The binder, an antibody Fv, covers a largely helical surface of a DUF3349 domain-containing protein from Actinomycetes. The site takes in a helix near the target's C terminus, the tail beyond it and a short stretch nearer the N terminus. All structures and outcomes described here are computational predictions, and none comes from an assay.

Target sequence: MPTVPALEPQWLRETLAQVRAAYPGGIPDGDLDVVLAALWEGCSDRNFALVVETLTGVDRHVAYGVHVVAAARTASRERQRVAWVHAALAEHGWDPDAP

Starting Fv: VH: QVQLVQSGAEVRKPGASVKVSCKASGDTSSTPLISWVRQAPGQGLEWMGSIVIRYGVAAYAQKFQGRVTITADESTSTAYMELSSLRSEDTAIYYCARVGPTSKSLDSWGKGTLVTVSS VL: DIQMTQSPSTLSASIGDRVTITCRASEGISNYLAWYQQKPGKAPKLLIYKASTLQSGAPSRFSGSGSGTDFTLTISSLQPDDFATYYCQQGRNDFLTFGGGTKLEIK

Predicted structure:
């Protein structure tokens, strides 16, 4: 029997749509870490792990243990690049301060 | 549609500093990204740096690192560019321009501010 | 910084000609390449962004192509209003870089 695909939560679909709009040809090589850092700043760690799993295929429990730390480090080290990504995401409706 | 209004022409002596303002208005973006671009007489365009006004976070071209300071005031949607230790070679028109964050292109330009550095 | 080499620096052409201007980036910039037109005494005007997307209000005789390192601006049939200086600009990362410019003159 064919499996019925699980529906993604609406917030995840909206976030992914906003990322795709900001990066219509895909996230360039070398920019993924900065994009993840920007998304981390606007998500709970649990929601961020789901975003990482969806964008990269990395298991969400691995993402929680590894990618949260990496995103926080990148957000600290790459403030200028992360701010530019926030501006690009915001252009397409992303709001890091939304509940 | 962002409209960019720049401060007026400036005359300075070598060794001085100059600060040019760029006020962004319009209803298009909550996080304007502004670049500063200069053009000396008869010369090409030089990018000096950019700032995300909301966060006050600037990036600088290597050539201007250490001499240029780009700042912002979010409450007035205004960016500032300050160039120090002026030389005659800094005589130029200084433009501000909005950077489309997705396109990474300069889609709206101010009219420019002439800065003249002479003895 | 990524360097942009624009050629030619000066180009003479007649009305009706097909004109081609090129830019080469010192490293891959994907499609983050814009083209600007500038007339004397005026601020530059965006013509093309993302290598090939025509800016709203720009004439359809302008087209852009390329990706990676090699990019081309083409004017299919030169008009009197097109005599100006043209600049390319890369936007890969947070650092923007302009080419040296191409002055398009009447032959």
């Amino acid at each position: 029997m064919p499996t019925v695909p699980a529906l993604e939560p609406q917030w995840l679909r909206e976030t992914l749509a906003q990322v795709r709009a900001a990066y219509p040809g895909g996230i360039p090589d070398g920019d993924l870490d900065v994009v993840l850092a920007a998304l981390w700043e606007g998500c709970s760690d649990r929601n961020f792990a789901l975003v990482v799993e969806t964008l990269t295929g990395v298991d969400r429990h691995v993402a929680y243990g590894v990618h949260v730390v990496a995103a926080a480090r990148t957000a600290s080290r790459e403030r200028q690049r992360v701010a530019w990504v926030h501006a690009a995401l915001a252009e397409h409706g992303w709001d890091p301060d939304a509940p | 549609q962002v409209q960019l209004v720049q401060s007026g022409a400036e005359v300075r002596k070598p060794g001085a500093s100059v600060k040019v303002s760029c006020k962004a208005s319009g209803d298009t973006s909550s996080t304007p990204l502004i670049s500063w671009v200069r053009q000396a007489p008869g010369q090409g365009l030089e990018w000096m740096g950019s700032i995300v006004i909301r966060y006050g976070v600037a990036a600088y071209a290597q050539k201007f690192q250490g001499r240029v300071t780009i700042t912002a005031d979010e409450s007035t949607s205004t960016a500032y560019m300050e160039l120090s230790s002026l030389r005659s070679e800094d005589t130029a028109i200084y433009y501000c321009a909005r950077v489309g964050p997705t396109s990474k292109s300069l889609d709206s330009w101010g009219k420019g501010t002439l800065v003249t550095v002479s003895s | 910084d990524i360097q942009m080499t624009q050629s030619p620096s000066t180009l003479s052409a007649s009305i009706g000609d097909r004109v081609t201007i090129t830019c080469r980036a010192s490293e891959g910039i994907s499609n983050y390449l814009a083209w600007y037109q500038q007339k004397p005494g005026k601020a530059p005007k965006l013509l093309i962004y993302k290598a090939s997307t025509l800016q709203s209000g720009a004439p359809s005789r302008f087209s852009g192509s390329g990706s990676g390192t090699d990019f081309t601006l083409t004017i299919s049939s030169l008009q009197p209003d097109d005599f100006a200086t043209y600049y390319c600009q890369q936007g890969r990362n947070d650092f923007l870089t302009f080419g040296g410019g191409t002055k398009l003159e009447i032959k």

Numbering is sequential along each chain. Binder residues are marked VH or VL, and unmarked residues belong to the target. Each variant is compared with the parent sequence, the best design up to that point.

## Variant 1: VH 50 and 57

With VH serine 50 to valine and VH valine 57 to histidine, both in CDR-H2, predicted affinity falls sharply. In the parent sequence, VH Ser50 grazes Trp84 and VH Val57 rests against Arg79, Gln80 and Ala83. The variant has no reliable pose. Added bulk may crowd the helix, though either edit could be responsible.

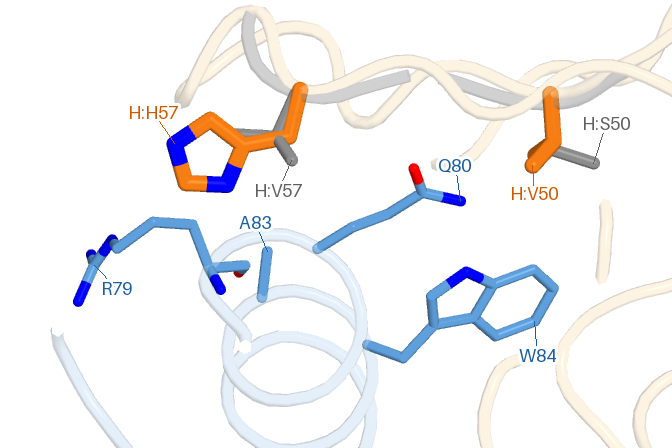
VH serine 50 to valine and valine 57 to histidine near Arg79, Gln80, Ala83 and Trp84, with old side chains gray, new ones orange and target residues blue. Dashes in these pictures mark polar contacts in a single prediction; only those that persist from model to model count as bonds in the text.

## Variant 2: VH 54

VH arginine 54 to glutamate, in CDR-H2, gives a poorer predicted binder. The arginine forms a salt bridge with Asp97 in the target's tail. The variant cannot be placed with confidence, but reversing the charge probably turns that attraction into repulsion.

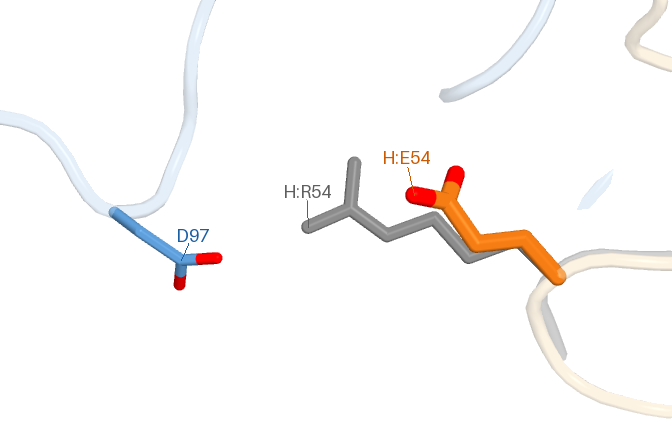
VH arginine 54 to glutamate beside Asp97, with the variant overlaid on the parent pose.

## Variant 3: VH 57

VH valine 57 to tryptophan is predicted to destabilize the complex severely. No dependable binding mode emerges. The space that valine fills against Arg79, Gln80 and Ala83 seems too tight for an indole ring.

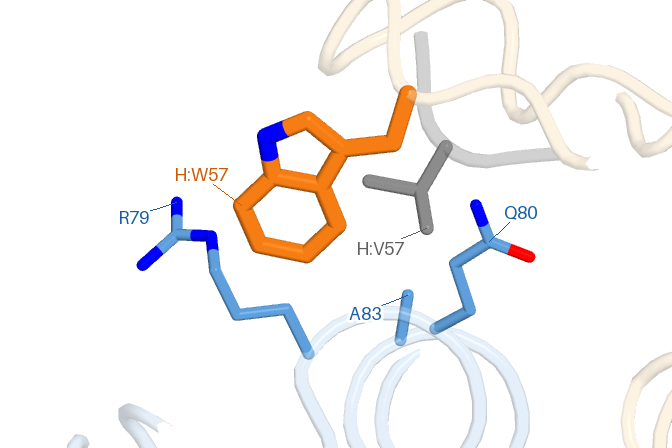
VH valine 57 to tryptophan, with Arg79, Gln80 and Ala83.

## Variant 4: VH 101 and 102

When CDR-H3 carries VH proline 101 to serine and VH threonine 102 to methionine, predicted binding is greatly reduced. The proline lies against Ala87, Ala88 and Glu91, while the threonine touches Ala22 and hydrogen-bonds to Glu91 and His92. The variant's pose is uncertain. Losing the rigid ring, the threonine hydroxyl or both may unseat the loop.

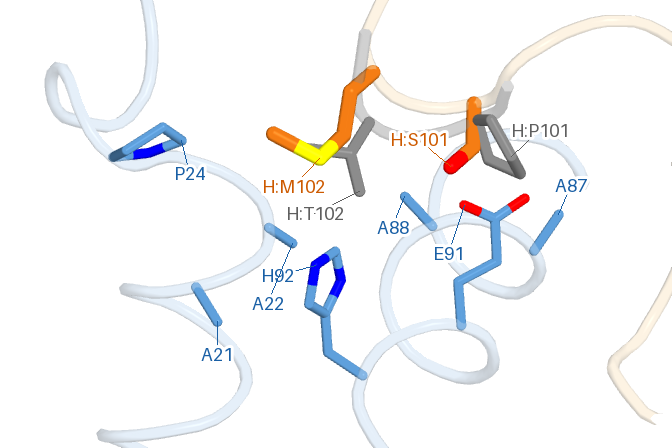
VH proline 101 to serine and threonine 102 to methionine, with Ala21, Ala22, Pro24, Ala87, Ala88, Glu91 and His92.

## Variant 5: VH 104 and VL 94

VH lysine 104 to leucine (CDR-H3) and VL aspartate 94 to lysine (CDR-L3) are together predicted to impair binding markedly. Both original residues contact Trp84, and the aspartate also meets Gln80 and hydrogen-bonds to the Arg81 backbone. A lysine beside Arg81 could be repelled, but the pose is unresolved and neither edit is tested alone.

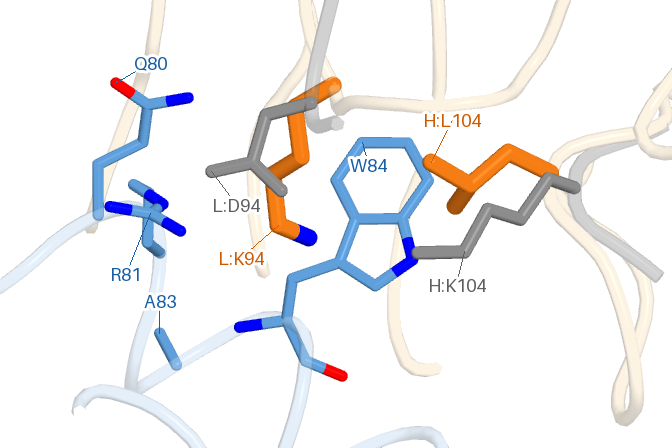
VH lysine 104 to leucine and VL aspartate 94 to lysine, overlaid on the parent pose near Gln80, Arg81, Ala83 and Trp84.

## Variant 6: VH 31 and 100

With VH threonine 31 to isoleucine (CDR-H1) and VH glycine 100 to alanine (CDR-H3), predicted affinity rises sharply. The threonine only brushes Ala87 and Ala90, whereas isoleucine packs against both and reaches His86, Trp94 and Pro96, plausibly burying a largely nonpolar patch. VH 100 makes no lasting contact in either form, though alanine may stiffen the loop, so the credit cannot be divided.

Nearby, VH Arg54 gains contact with Pro96 and VH Tyr55 a hydrogen bond to His86. VH Pro101 loses its backbone hydrogen bond to Trp84, and VL Asp94 its packing against Gln80. Both edits enter the parent sequence.

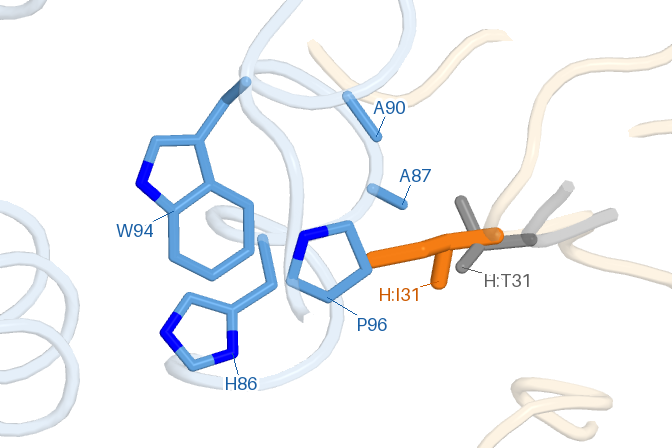
VH threonine 31 to isoleucine, with His86, Ala87, Ala90, Trp94 and Pro96.

## Variant 7: VL 93 and 94

The CDR-L3 pair VL asparagine 93 to tyrosine and VL aspartate 94 to isoleucine yields a better predicted binder. The asparagine skims Arg81, and tyrosine adds light contact with Asp31 and Trp84. Isoleucine trades the aspartate's backbone hydrogen bond to Gln80 for packing there, while still contacting Arg81 and Trp84. VH Ser50 also settles against Trp84, and VH Ile31 leaves Trp94. More nonpolar cover around Trp84 may account for the pair's effect, and both edits are kept.

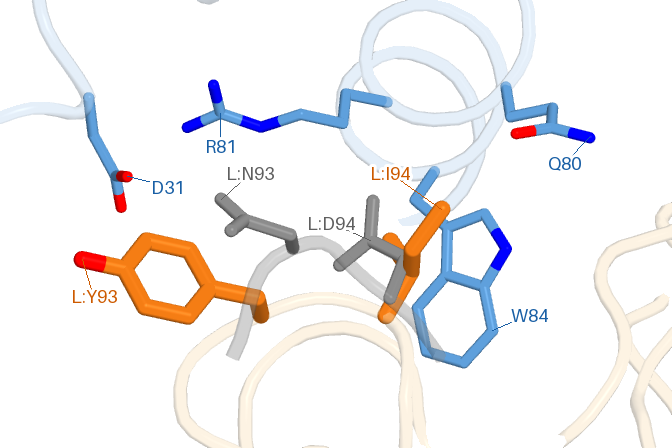
VL asparagine 93 to tyrosine and aspartate 94 to isoleucine, with Asp31, Gln80, Arg81 and Trp84.

## Variant 8: VL 50

VL lysine 50 to tyrosine, in CDR-L2, is predicted to stabilize the complex. Lysine hardly reaches Pro24, but tyrosine packs against it, and VH Thr102 now does too. Aromatic rings pair well with proline, which likely explains the gain. The edit is carried forward.

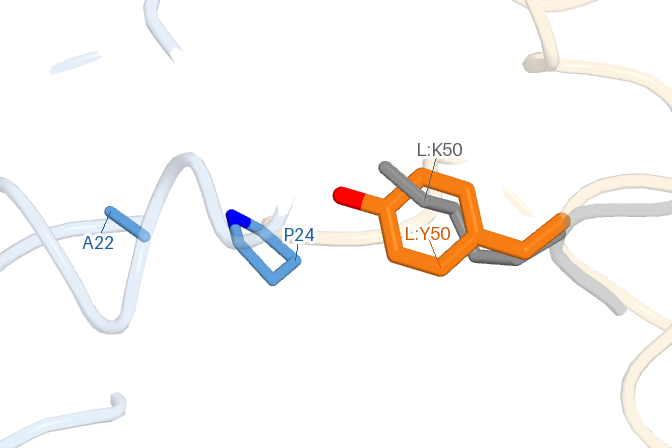
VL lysine 50 to tyrosine, with Ala22 and Pro24.

## Variant 9: VH 33 and 55

VH leucine 33 to tryptophan (CDR-H1) with VH tyrosine 55 to tryptophan (CDR-H2) makes a much poorer predicted binder. The leucine lies against Trp84, and the tyrosine contacts Ala83 and hydrogen-bonds to His86. No trustworthy pose is found. Either larger ring could overfill its site, and the tyrosine hydroxyl is also removed.

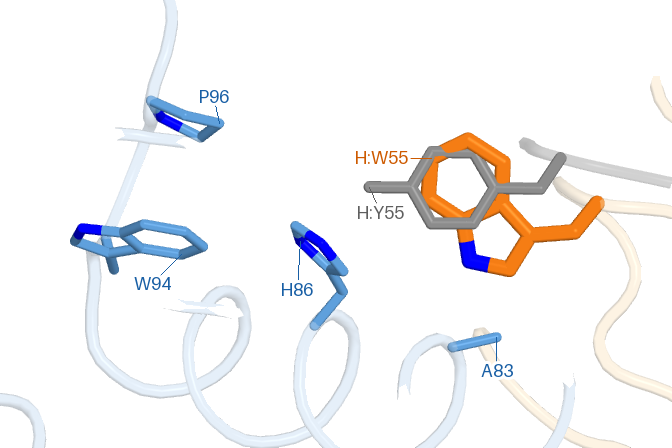
VH tyrosine 55 to tryptophan, with Ala83, His86, Trp94 and Pro96.

## Variant 10: VH 29 and 58

After VH serine 29 to alanine (CDR-H1) and VH alanine 58 to threonine (CDR-H2), predicted binding is reduced. VH 29 gives up a faint contact with Ala90, while VH 58 goes from grazing Gln80 to forming a backbone hydrogen bond with it. Farther away, VH Thr102 leaves Pro24 and VL Arg92 loses its hydrogen bond to the Asp29 backbone. These losses may outweigh the new bond, but their cause is unclear.

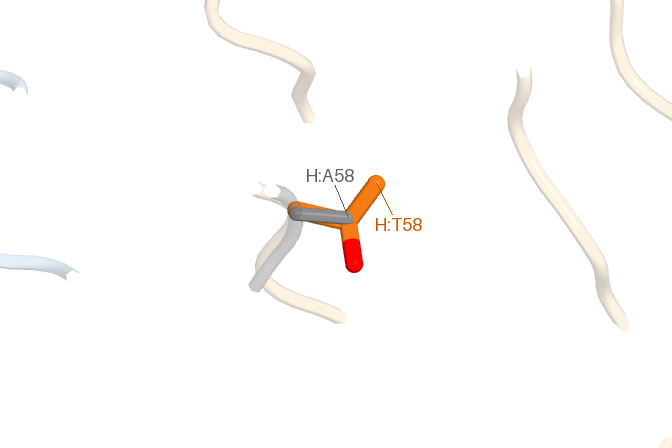
VH alanine 58 to threonine, with no target residue near enough to draw.

## Variant 11: VH 57

VH valine 57 to arginine is predicted to impair binding severely. Valine's fit against Arg79, Gln80 and Ala83 gives way to an uncertain pose. As with tryptophan, size is the likely problem, perhaps compounded by a positive charge near Arg79.

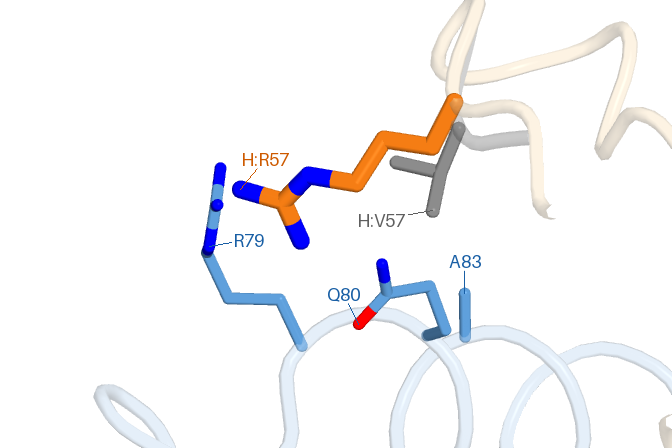
VH valine 57 to arginine, overlaid on the parent pose near Arg79, Gln80 and Ala83.

## Variant 12: VH 57

With VH valine 57 to isoleucine, predicted binding is essentially unchanged. Isoleucine retains the contact with Gln80 but not those with Arg79 and Ala83. A compact, branched side chain appears sufficient here, and the parent sequence keeps valine.

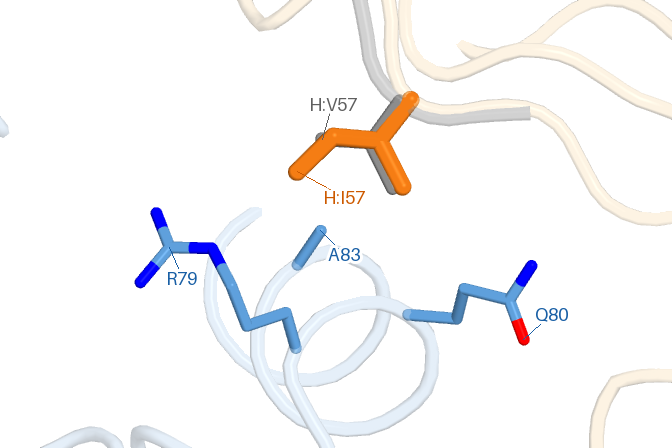
VH valine 57 to isoleucine, with Arg79, Gln80 and Ala83.

## Variant 13: VH 29 and 57

VH serine 29 to leucine, combined with VH valine 57 to isoleucine, leaves predicted affinity about level. Isoleucine again packs only against Gln80, and leucine loses the serine's marginal contact with Ala90. That contact therefore seems dispensable and is unlikely to explain variant 10. Neither edit is retained.

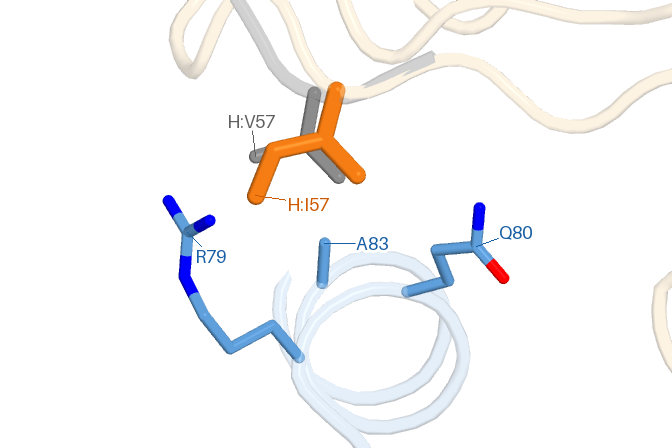
VH valine 57 to isoleucine in this variant, with Arg79, Gln80 and Ala83.

## Variant 14: VL 96

VL leucine 96 to phenylalanine, in CDR-L3, has little effect on predicted binding. Phenylalanine packs against Trp84, which leucine now only skims. The extra contact brings no evident benefit, perhaps because Trp84 is already well covered, and leucine stays.

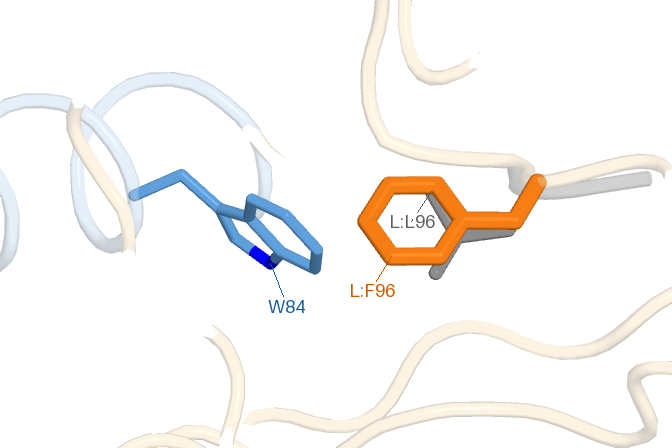
VL leucine 96 to phenylalanine beside Trp84.

## Variant 15: VH 31 and 102

For VH isoleucine 31 to threonine with VH threonine 102 to phenylalanine, predicted affinity falls steeply. The first edit removes the side chain covering His86, Ala87, Ala90 and Pro96. The second puts a bulky ring, lacking a hydroxyl, where threonine fits among Ala22, Pro24, Glu91 and His92. The binder has no well-defined placement, and both edits may contribute.

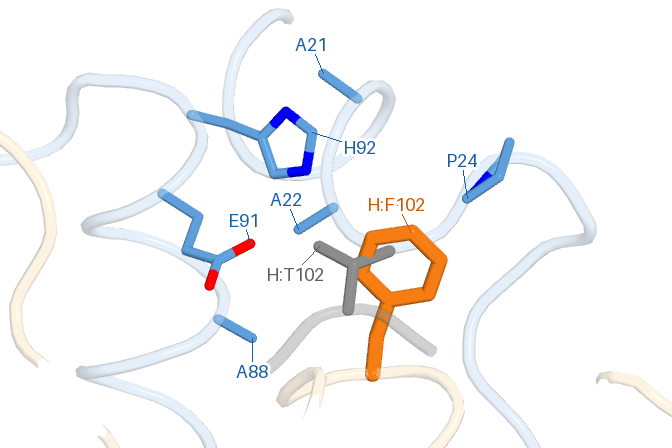
VH threonine 102 to phenylalanine, with Ala21, Ala22, Pro24, Ala88, Glu91 and His92.

## Variant 16: VH 30

VH serine 30 to glutamine, in CDR-H1, leaves predicted binding much as it was. Serine brushes Ala90, Trp94 and Pro96, whereas glutamine packs against Pro96, and VH Val57 slips off Ala83. These small changes may offset each other, and the edit is not adopted.

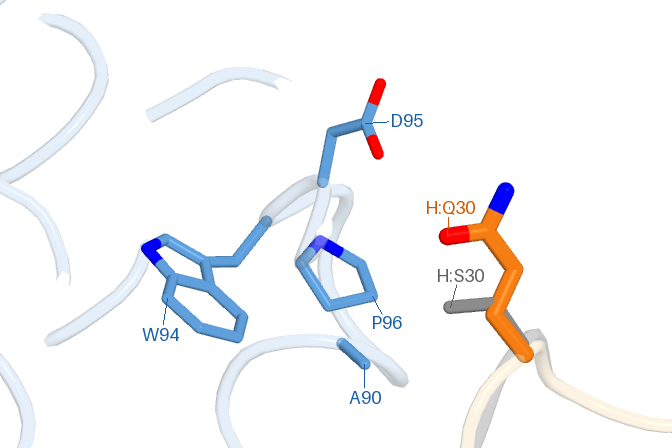
VH serine 30 to glutamine, with Ala90, Trp94, Asp95 and Pro96.

## Final design and target preferences

The best design is variant 8, which carries VH Ile31 and Ala100 with VL Tyr50, Tyr93 and Ile94. It is a far better predicted binder than the starting Fv, and its interface is modelled with confidence.

Final Fv: VH: QVQLVQSGAEVRKPGASVKVSCKASGDTSSIPLISWVRQAPGQGLEWMGSIVIRYGVAAYAQKFQGRVTITADESTSTAYMELSSLRSEDTAIYYCARVAPTSKSLDSWGKGTLVTVSS VL: DIQMTQSPSTLSASIGDRVTITCRASEGISNYLAWYQQKPGKAPKLLIYYASTLQSGAPSRFSGSGSGTDFTLTISSLQPDDFATYYCQQGRYIFLTFGGGTKLEIK

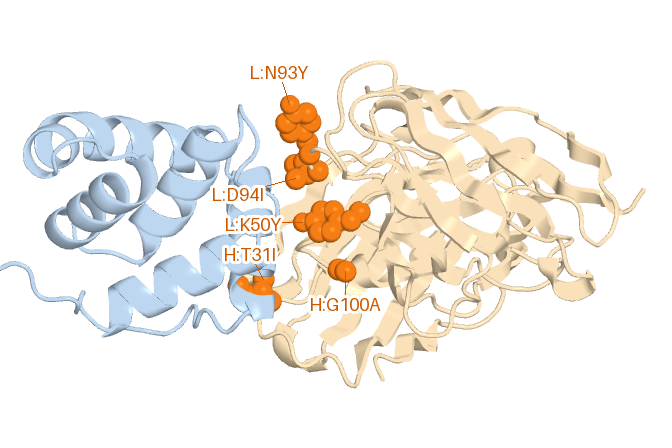
The final complex, with the target pale blue, the binder pale orange and side chains that differ from the start as orange spheres.

The predictions favor close, largely nonpolar cover of the helix from Arg79 to His92. Trp84 is central, enclosed by VH Leu33, Ser50, Val99 and Lys104 and by VL Ile94. Favored designs have a branched hydrophobic residue at VH 31 over Ala87 and Ala90, another at VL 94, and tyrosine at VL 93, although these arrive in paired edits. Single edits support an aromatic ring at VL 50 against Pro24 and a compact valine or isoleucine at VH 57.

Polar partners complete the modelled interface: VH Arg54 with Asp97, VH Arg98 with Glu91, VL Arg92 with Asp31, VH Tyr55 with His86, and VH Thr102, next to VH Pro101, with Glu91 and His92. The predictions disfavor an acid at VH 54 and large side chains at VH 57. Paired edits also suggest avoiding tryptophan at VH 33 or 55, lysine at VL 94 and bulky replacements for VH Thr102.